# Nanobody variants against a CheY-like chemotaxis protein

The target is a CheY-like chemotaxis protein from Silvimonas.

Target sequence: MNADRLSILYVEDNEMLRATIVEYLEEMSLPVTPVASAEDALERLARQHFDVLLTDVSLPGRSGMDLGRDALTLYPDIHLIISTGHDVSGFVQNMPNTQCLPKPFDLDDIDAVLNNIRQALAERA

Starting nanobody, numbered sequentially along the chain: QLQLVESGGGLVQAGGSMRLSCAASRNFRILFWGWHRQAPGKQRELVAKIIRTRTSYADSVKGRFTISRDNTKNTVYLQMNSLKVEDTAVYYCAAIGRASLEDYWGQGTQVTVSS

Folding the sequences together gives this model.
Amino acid sequence: MNADRLSILYVEDNEMLRATIVEYLEEMSLPVTPVASAEDALERLARQHFDVLLTDVSLPGRSGMDLGRDALTLYPDIHLIISTGHDVSGFVQNMPNTQCLPKPFDLDDIDAVLNNIRQALAERA
Amino acid sequence: QLQLVESGGGLVQAGGSMRLSCAASRNFRILFWGWHRQAPGKQRELVAKIIRTRTSYADSVKGRFTISRDNTKNTVYLQMNSLKVEDTAVYYCAAIGRASLEDYWGQGTQVTVSS
């Protein structure tokens, strides 16, 4: 809802990458909730709304794609950013509010996908 | 292409000190430095990290170990004081670069603390 303070649920099992990205998002004053698994992400989604789900596809247990579908069922207006090393364009083309973040990516790529969401929210306001 | 070169390991008596160093290849911006260790029969654990300016430590080493960096040399250090036998492990340097958000690892250096 607030385009300047997007609340982000960030799902990443790599501890070092997770810590690095969390630090970046916090420096940009974005509220981020990091979790290491799809199961933990679903527990958080059951308890609160997030503007953005940023998830790696390759997670222990359930995949980030399954998580994204579950998140859209719970919150049809949630924005998804799916990070993957594989081409998933055909799989995500029927998923609303979804962007891919291909690996490898840098911090500017994160900025770009977040700005797309900000623009979409501003146009609805 | 990021190469990490570790140095400073070896044998030290309990209660002693040791400093590990890890240098990255030229022209690389490092966002995350970490030191991990793996003792025989145990899983690798993160011991210390520095992300930009913030440091953090595993509970087992707080107050004894200090991570620091020298950006002009593209080097991270681990100062280890009041060493204990349970600190015996292979120590690995790890980094995340700005240009590609991937983790890179050194080959590891053995630290052995004798009683």

All structures and binding outcomes here are computational predictions, and none has been measured.

## I51A/I96P/R98Q

In the starting binder, CDR2 residue I51 rests on target A19 and E23. In CDR3, I96 covers target M16, L17 and T20, and R98 lies against target L107. Computed against the starting design, the variant is strongly negative for binding. No reliable bound structure emerges. Lost nonpolar contact or a loop distorted by proline could each be responsible.

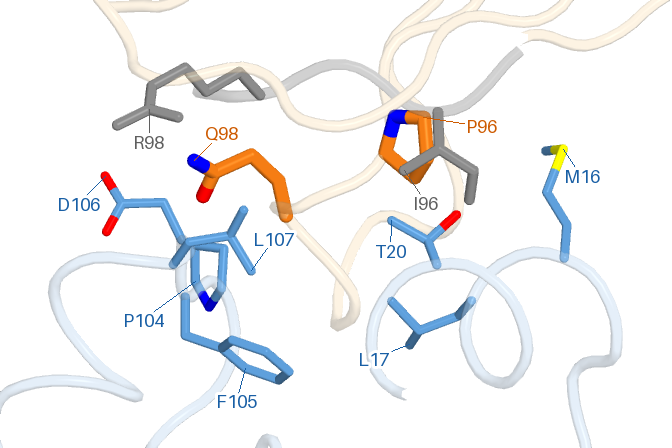
I96P/R98Q near target M16, L17, T20 and L107, with old side chains gray, new ones orange and target residues blue. Throughout, dashed lines are the polar contacts of just the one model drawn; the text counts only contacts that most of the models share.

## R98Y

Tyrosine replaces the binder arginine that contacts target L107. The predicted effect on binding is neutral, and the change is not kept. Y98 still meets L107, while binder R54 loses its salt bridge to target E26. An aromatic ring can apparently stand in for arginine's aliphatic stem.

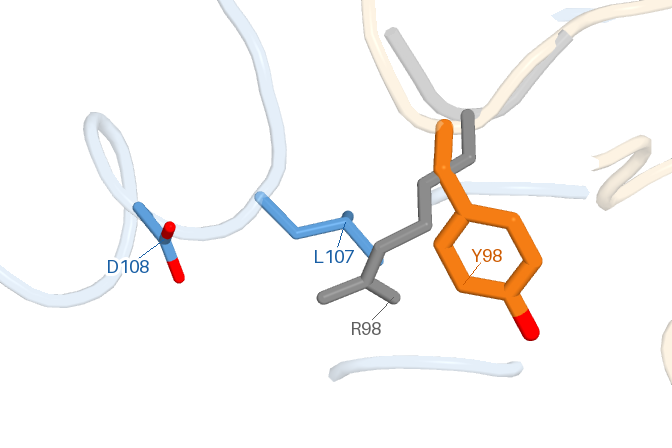
R98Y beside target L107 and D108.

## R98P

The same arginine beside target L107 becomes proline. Carrying R98P, the binder is predicted to bind far worse than the starting design, and its placement is uncertain. Since tyrosine is tolerated, the likely cause is proline's constraint on the CDR3 backbone rather than the lost charge.

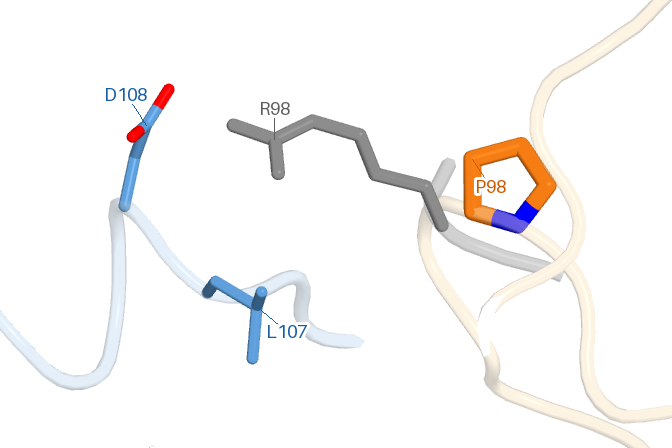
R98P laid onto the earlier pose, beside target L107 and D108.

## L31M/A94W/A99H/L101E

Binder L31 in CDR1 contacts target T20 and L107, A94 contacts target M16, and A99 grazes target D106. Binder L101 sits among target I21, F105, D106 and L107, with a backbone hydrogen bond to F105. The prediction is a probable large impairment, with no dependable complex. Glutamate seems ill suited to L101's largely nonpolar site, and tryptophan may crowd M16, but neither is tested alone.

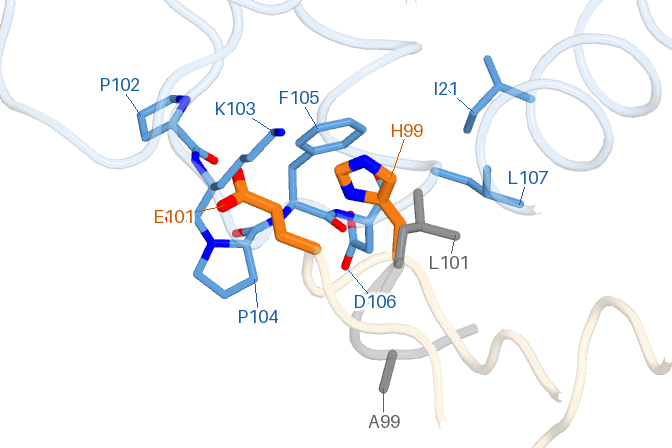
A99H/L101E laid onto the earlier pose, near target I21 and P102 through L107.

## L31I/T53G/S56D/A99G

Binder L31 lies on target T20 and L107 and A99 brushes target D106, while CDR2 residues T53 and S56 make no lasting contact. The variant is predicted to engage the target about as strongly as the starting design, which is retained. I31 keeps both partners, G99 skims target F105 and D106, and binder R54 loses its salt bridge to target E26. Isoleucine appears to supply much the same nonpolar surface as leucine.

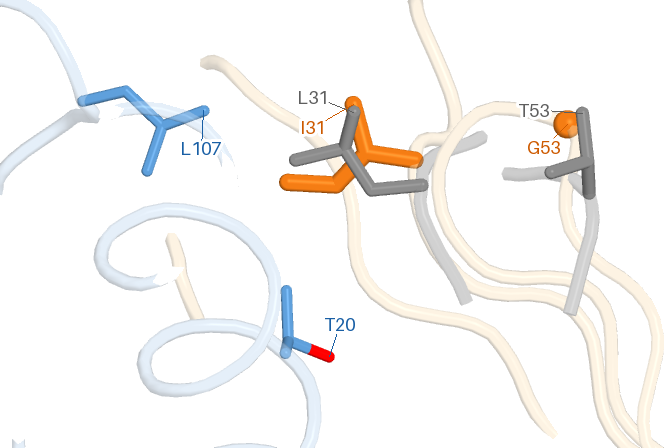
L31I/T53G with target T20 and L107.

## F32Y

Binder F32 in CDR1 leans on target M16, and the change adds a hydroxyl to its ring. Computed against the starting design, F32Y is positive for binding and gives the best design so far. Y32 stays on M16, while binder framework residue H36 loses contact with it. The hydroxyl may suit a partly exposed site, but the contacts do not explain the gain.

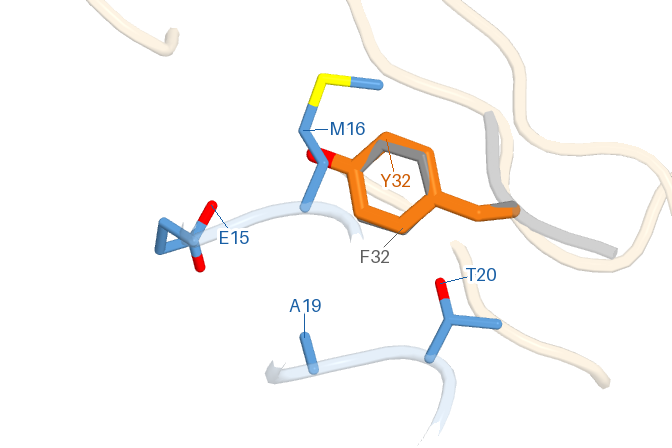
F32Y near target E15, M16, A19 and T20.

## R52K/A94K/A95I/S100V

Binder R52 forms a salt bridge with target E27. A94 rests on target M16, which A95 only grazes, and S100 brushes target P104 and F105. The predicted effect on binding is severely detrimental relative to the F32Y design, and no clear binding mode remains. Lysine at 52 conserves the charge, so a long, charged side chain beside M16 is a more plausible culprit.

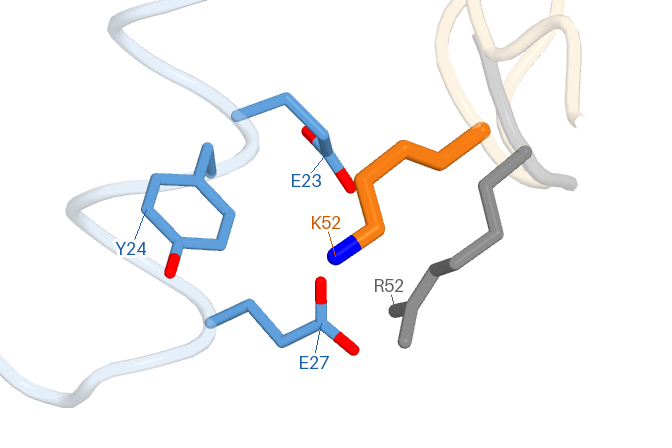
R52K laid onto the earlier pose, near target E23, Y24 and E27.

## R52L

Leucine replaces the binder arginine paired with target E27. Carrying R52L, the binder is expected to bind like the best design so far, and the change is set aside. L52 lies against target E23, and binder I51 gains contact with target T20. The new packing may offset the lost salt bridge.

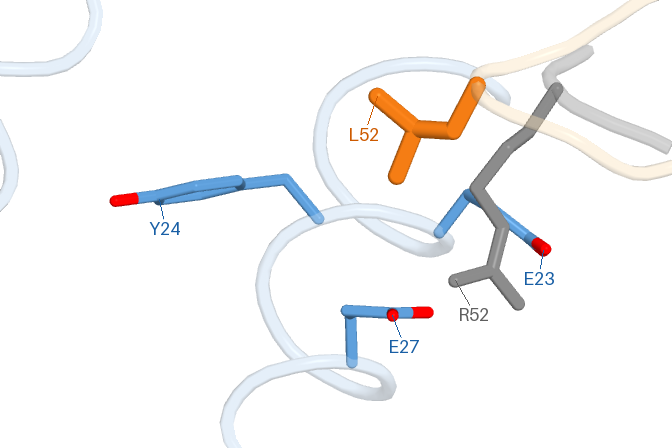
R52L beside target E23, Y24 and E27.

## L31I/Y32L/S100T/D103S

Binder L31 touches target T20 and L107, Y32 and D103 both contact target M16, and S100 skims target P104 and F105. Modelling indicates a probable large impairment and cannot place the binder reliably. L31I is tolerated in an earlier combination, so reduced cover over M16, including loss of the aromatic ring, is a plausible cause.

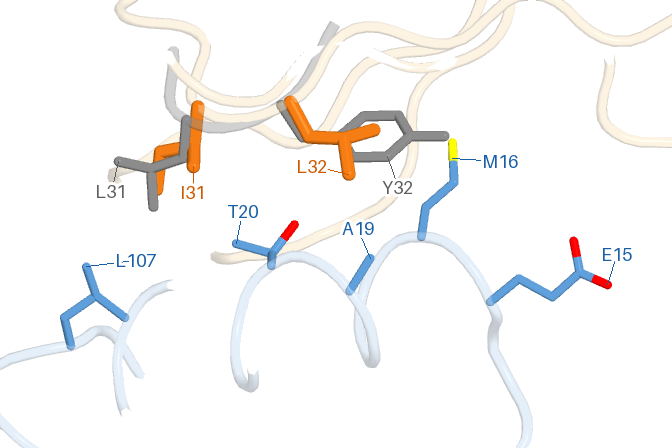
L31I/Y32L near target M16, A19, T20 and L107.

## K49N/A95Y/I96S

Binder K49 in CDR2 lightly touches target A19, A95 grazes target M16, and I96 spans target M16, L17 and T20. The variant is predicted to engage the target far less strongly than the best design so far, without a well-defined complex. Serine probably leaves this nonpolar helical patch uncovered, though the bulk of Y95 could also disturb CDR3.

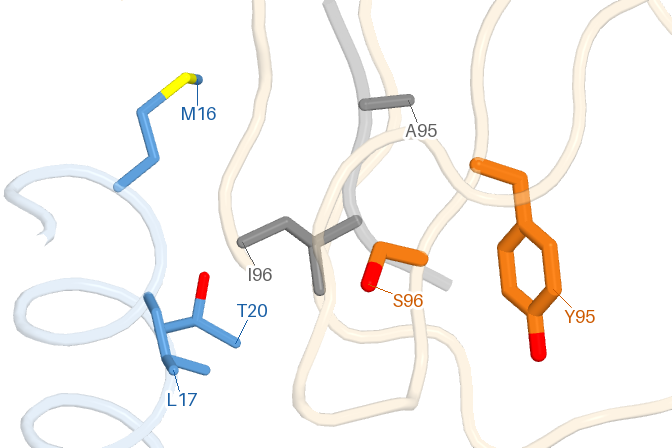
A95Y/I96S beside target M16, L17 and T20.

## A94M

The binder's small A94, in contact with target M16, becomes methionine. Computed against the best design so far, this single change is strongly negative for binding. No trustworthy bound arrangement is found. Both side chains are nonpolar, which suggests that methionine's length or shape fits poorly beside M16.

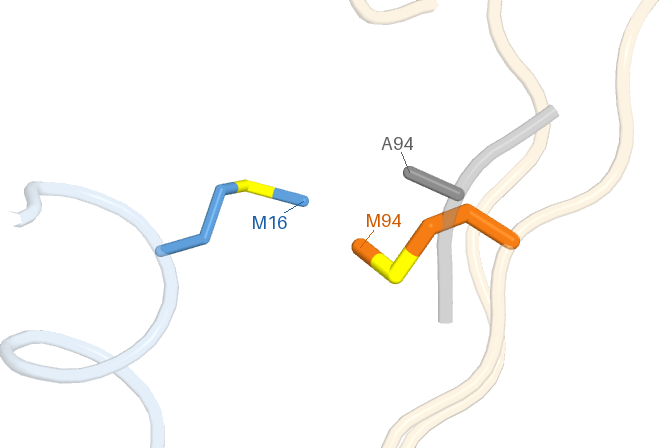
A94M next to target M16.

## R98L/L101N/D103T

In the best design so far, R98 contacts target L107 and forms a salt bridge with target D108, and D103 meets target M16. Binder L101 nestles against target I21 and F105 through L107, hydrogen bonding to the F105 backbone. The predicted effect on binding is highly detrimental, leaving the binder's position unresolved. Polar asparagine in the leucine site is a likely contributor, as is the removed salt bridge.

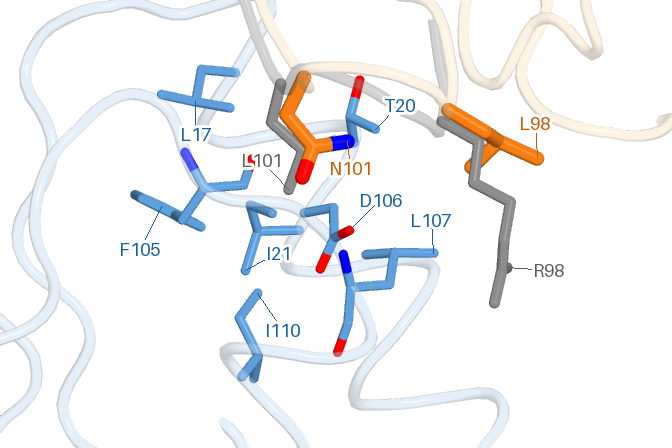
R98L/L101N laid onto the earlier pose, near target I21, F105, D106 and L107.

## R54F/A94L/R98K/D103N

Binder R54 in CDR2 pairs with target E23, R98 contacts target L107 and D108, and A94 and D103 touch target M16. Carrying these changes, the binder is predicted to bind like the best design so far, and they are not kept.

The binder shifts on the target. F54 spreads over target T20, E23, Y24 and E27, K98 meets target P104 and forms a salt bridge with target D106, and N103 hydrogen bonds to target N14. Binder R29 reaches target P104, and L31 trades target T20 and L107 for L17 and D106. Binder Y32 leaves target M16, while L94 contacts it. The shift may be what accommodates a larger residue at 94.

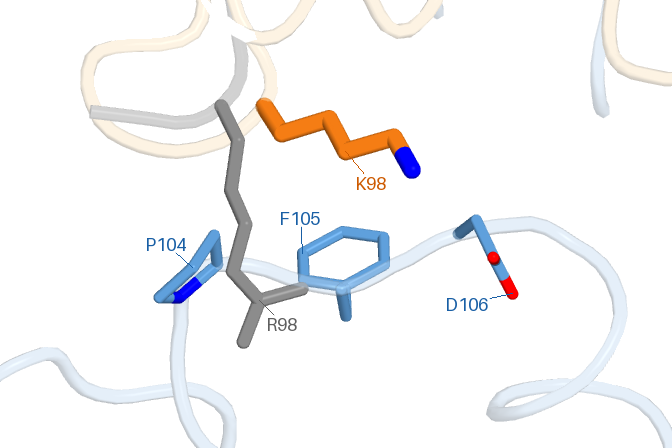
R98K near target P104, F105 and D106, with the old binder laid onto the new pose.

## I51V/R52L/S100R/D103P

Binder I51 rests on target A19 and E23, R52 pairs with target E27, S100 brushes target P104 and F105, and D103 contacts target M16. The prediction is a probable improvement, and these changes join F32Y in the best design so far.

V51 and P103 keep their predecessors' partners, L52 covers target E23, Y24 and E27, and R100 settles against target P104. Binder L101 loses contact with target I21. Broader packing on the target helix and loop may explain the gain. R52L alone is neutral, so the benefit appears to need at least one of the other changes.

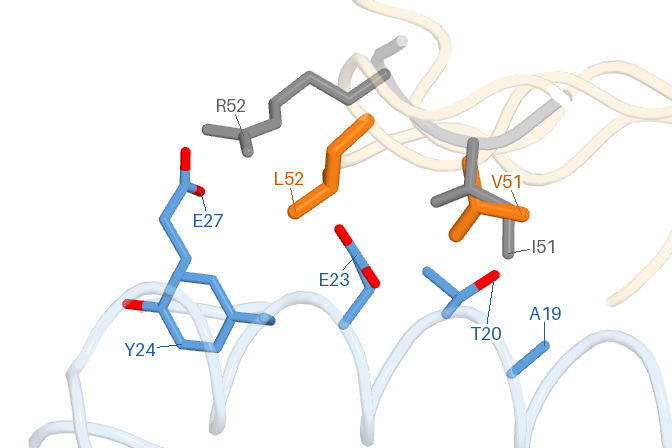
I51V/R52L along target A19, T20, E23, Y24 and E27.

## F28D/T53R/T55I

Binder F28 in CDR1 and T53 and T55 in CDR2 have no persistent target contact. The variant is predicted to engage the target more strongly than the best design so far, and it is carried forward. R53 just reaches target E27, while D28 and I55 remain outside the interface. A positive charge near the acidic helix may help, but the contacts explain little.

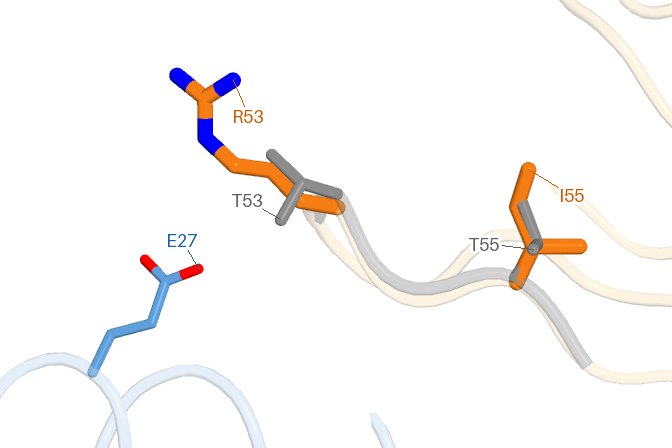
T53R/T55I with target E27.

## I96L/R100I/L101I/P103S

Binder I96 contacts target M16 and L17, R100 meets target P104, and P103 touches target M16. L101 lies along target F105 through L107 and holds the backbone hydrogen bond to F105. Computed against the best design so far, the variant is negative for binding and is dropped.

I100 takes over that bond and contacts target L17 and F105 through L107, while I101 moves to target K103 and P104. L96 touches target L17 and T20 but leaves M16, which S103 still meets. CDR3 appears to slip by one residue along the target loop into a poorer fit.

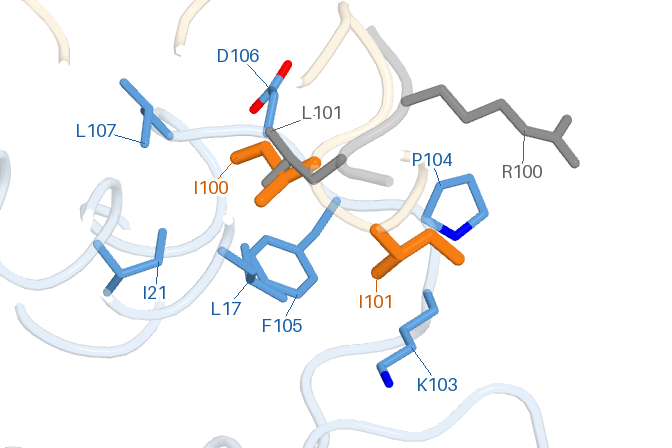
R100I/L101I near target L17 and K103 through L107, with the old binder laid onto the new pose.

## The combined changes: F28D/F32Y/I51V/R52L/T53R/T55I/S100R/D103P

The best design overall has a confidently modelled interface and is predicted to bind far better than the starting nanobody.

Final sequence: QLQLVESGGGLVQAGGSMRLSCAASRNDRILYWGWHRQAPGKQRELVAKIVLRRISYADSVKGRFTISRDNTKNTVYLQMNSLKVEDTAVYYCAAIGRARLEPYWGQGTQVTVSS

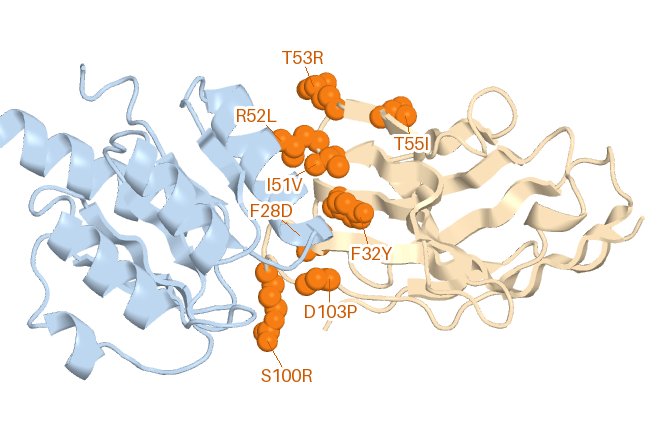
The final complex, with the target pale blue, the binder pale orange and side chains that differ from the start as orange spheres.

The predictions favor a largely nonpolar cradle for target M16, formed by binder Y32, A94, I96, P103 and framework W105. Tyrosine is preferred to phenylalanine at 32, and alanine to methionine at 94. Binder L101 holds the target's F105 loop through packing and a backbone hydrogen bond, while leucine or isoleucine at 31 spans target T20 and L107.

Around this core, the favored design lays aliphatic V51 and L52 along the target helix, rests R100 on target P104, and pairs R54 and R98 with target E23 and D108, respectively. Those salt bridges appear replaceable.

The predictions argue against proline at 98 and long side chains at 94, where leucine is tolerated only in a combination that shifts the binder. They also disfavor polar residues at 96 and 101, although that evidence comes entirely from variants with several changes.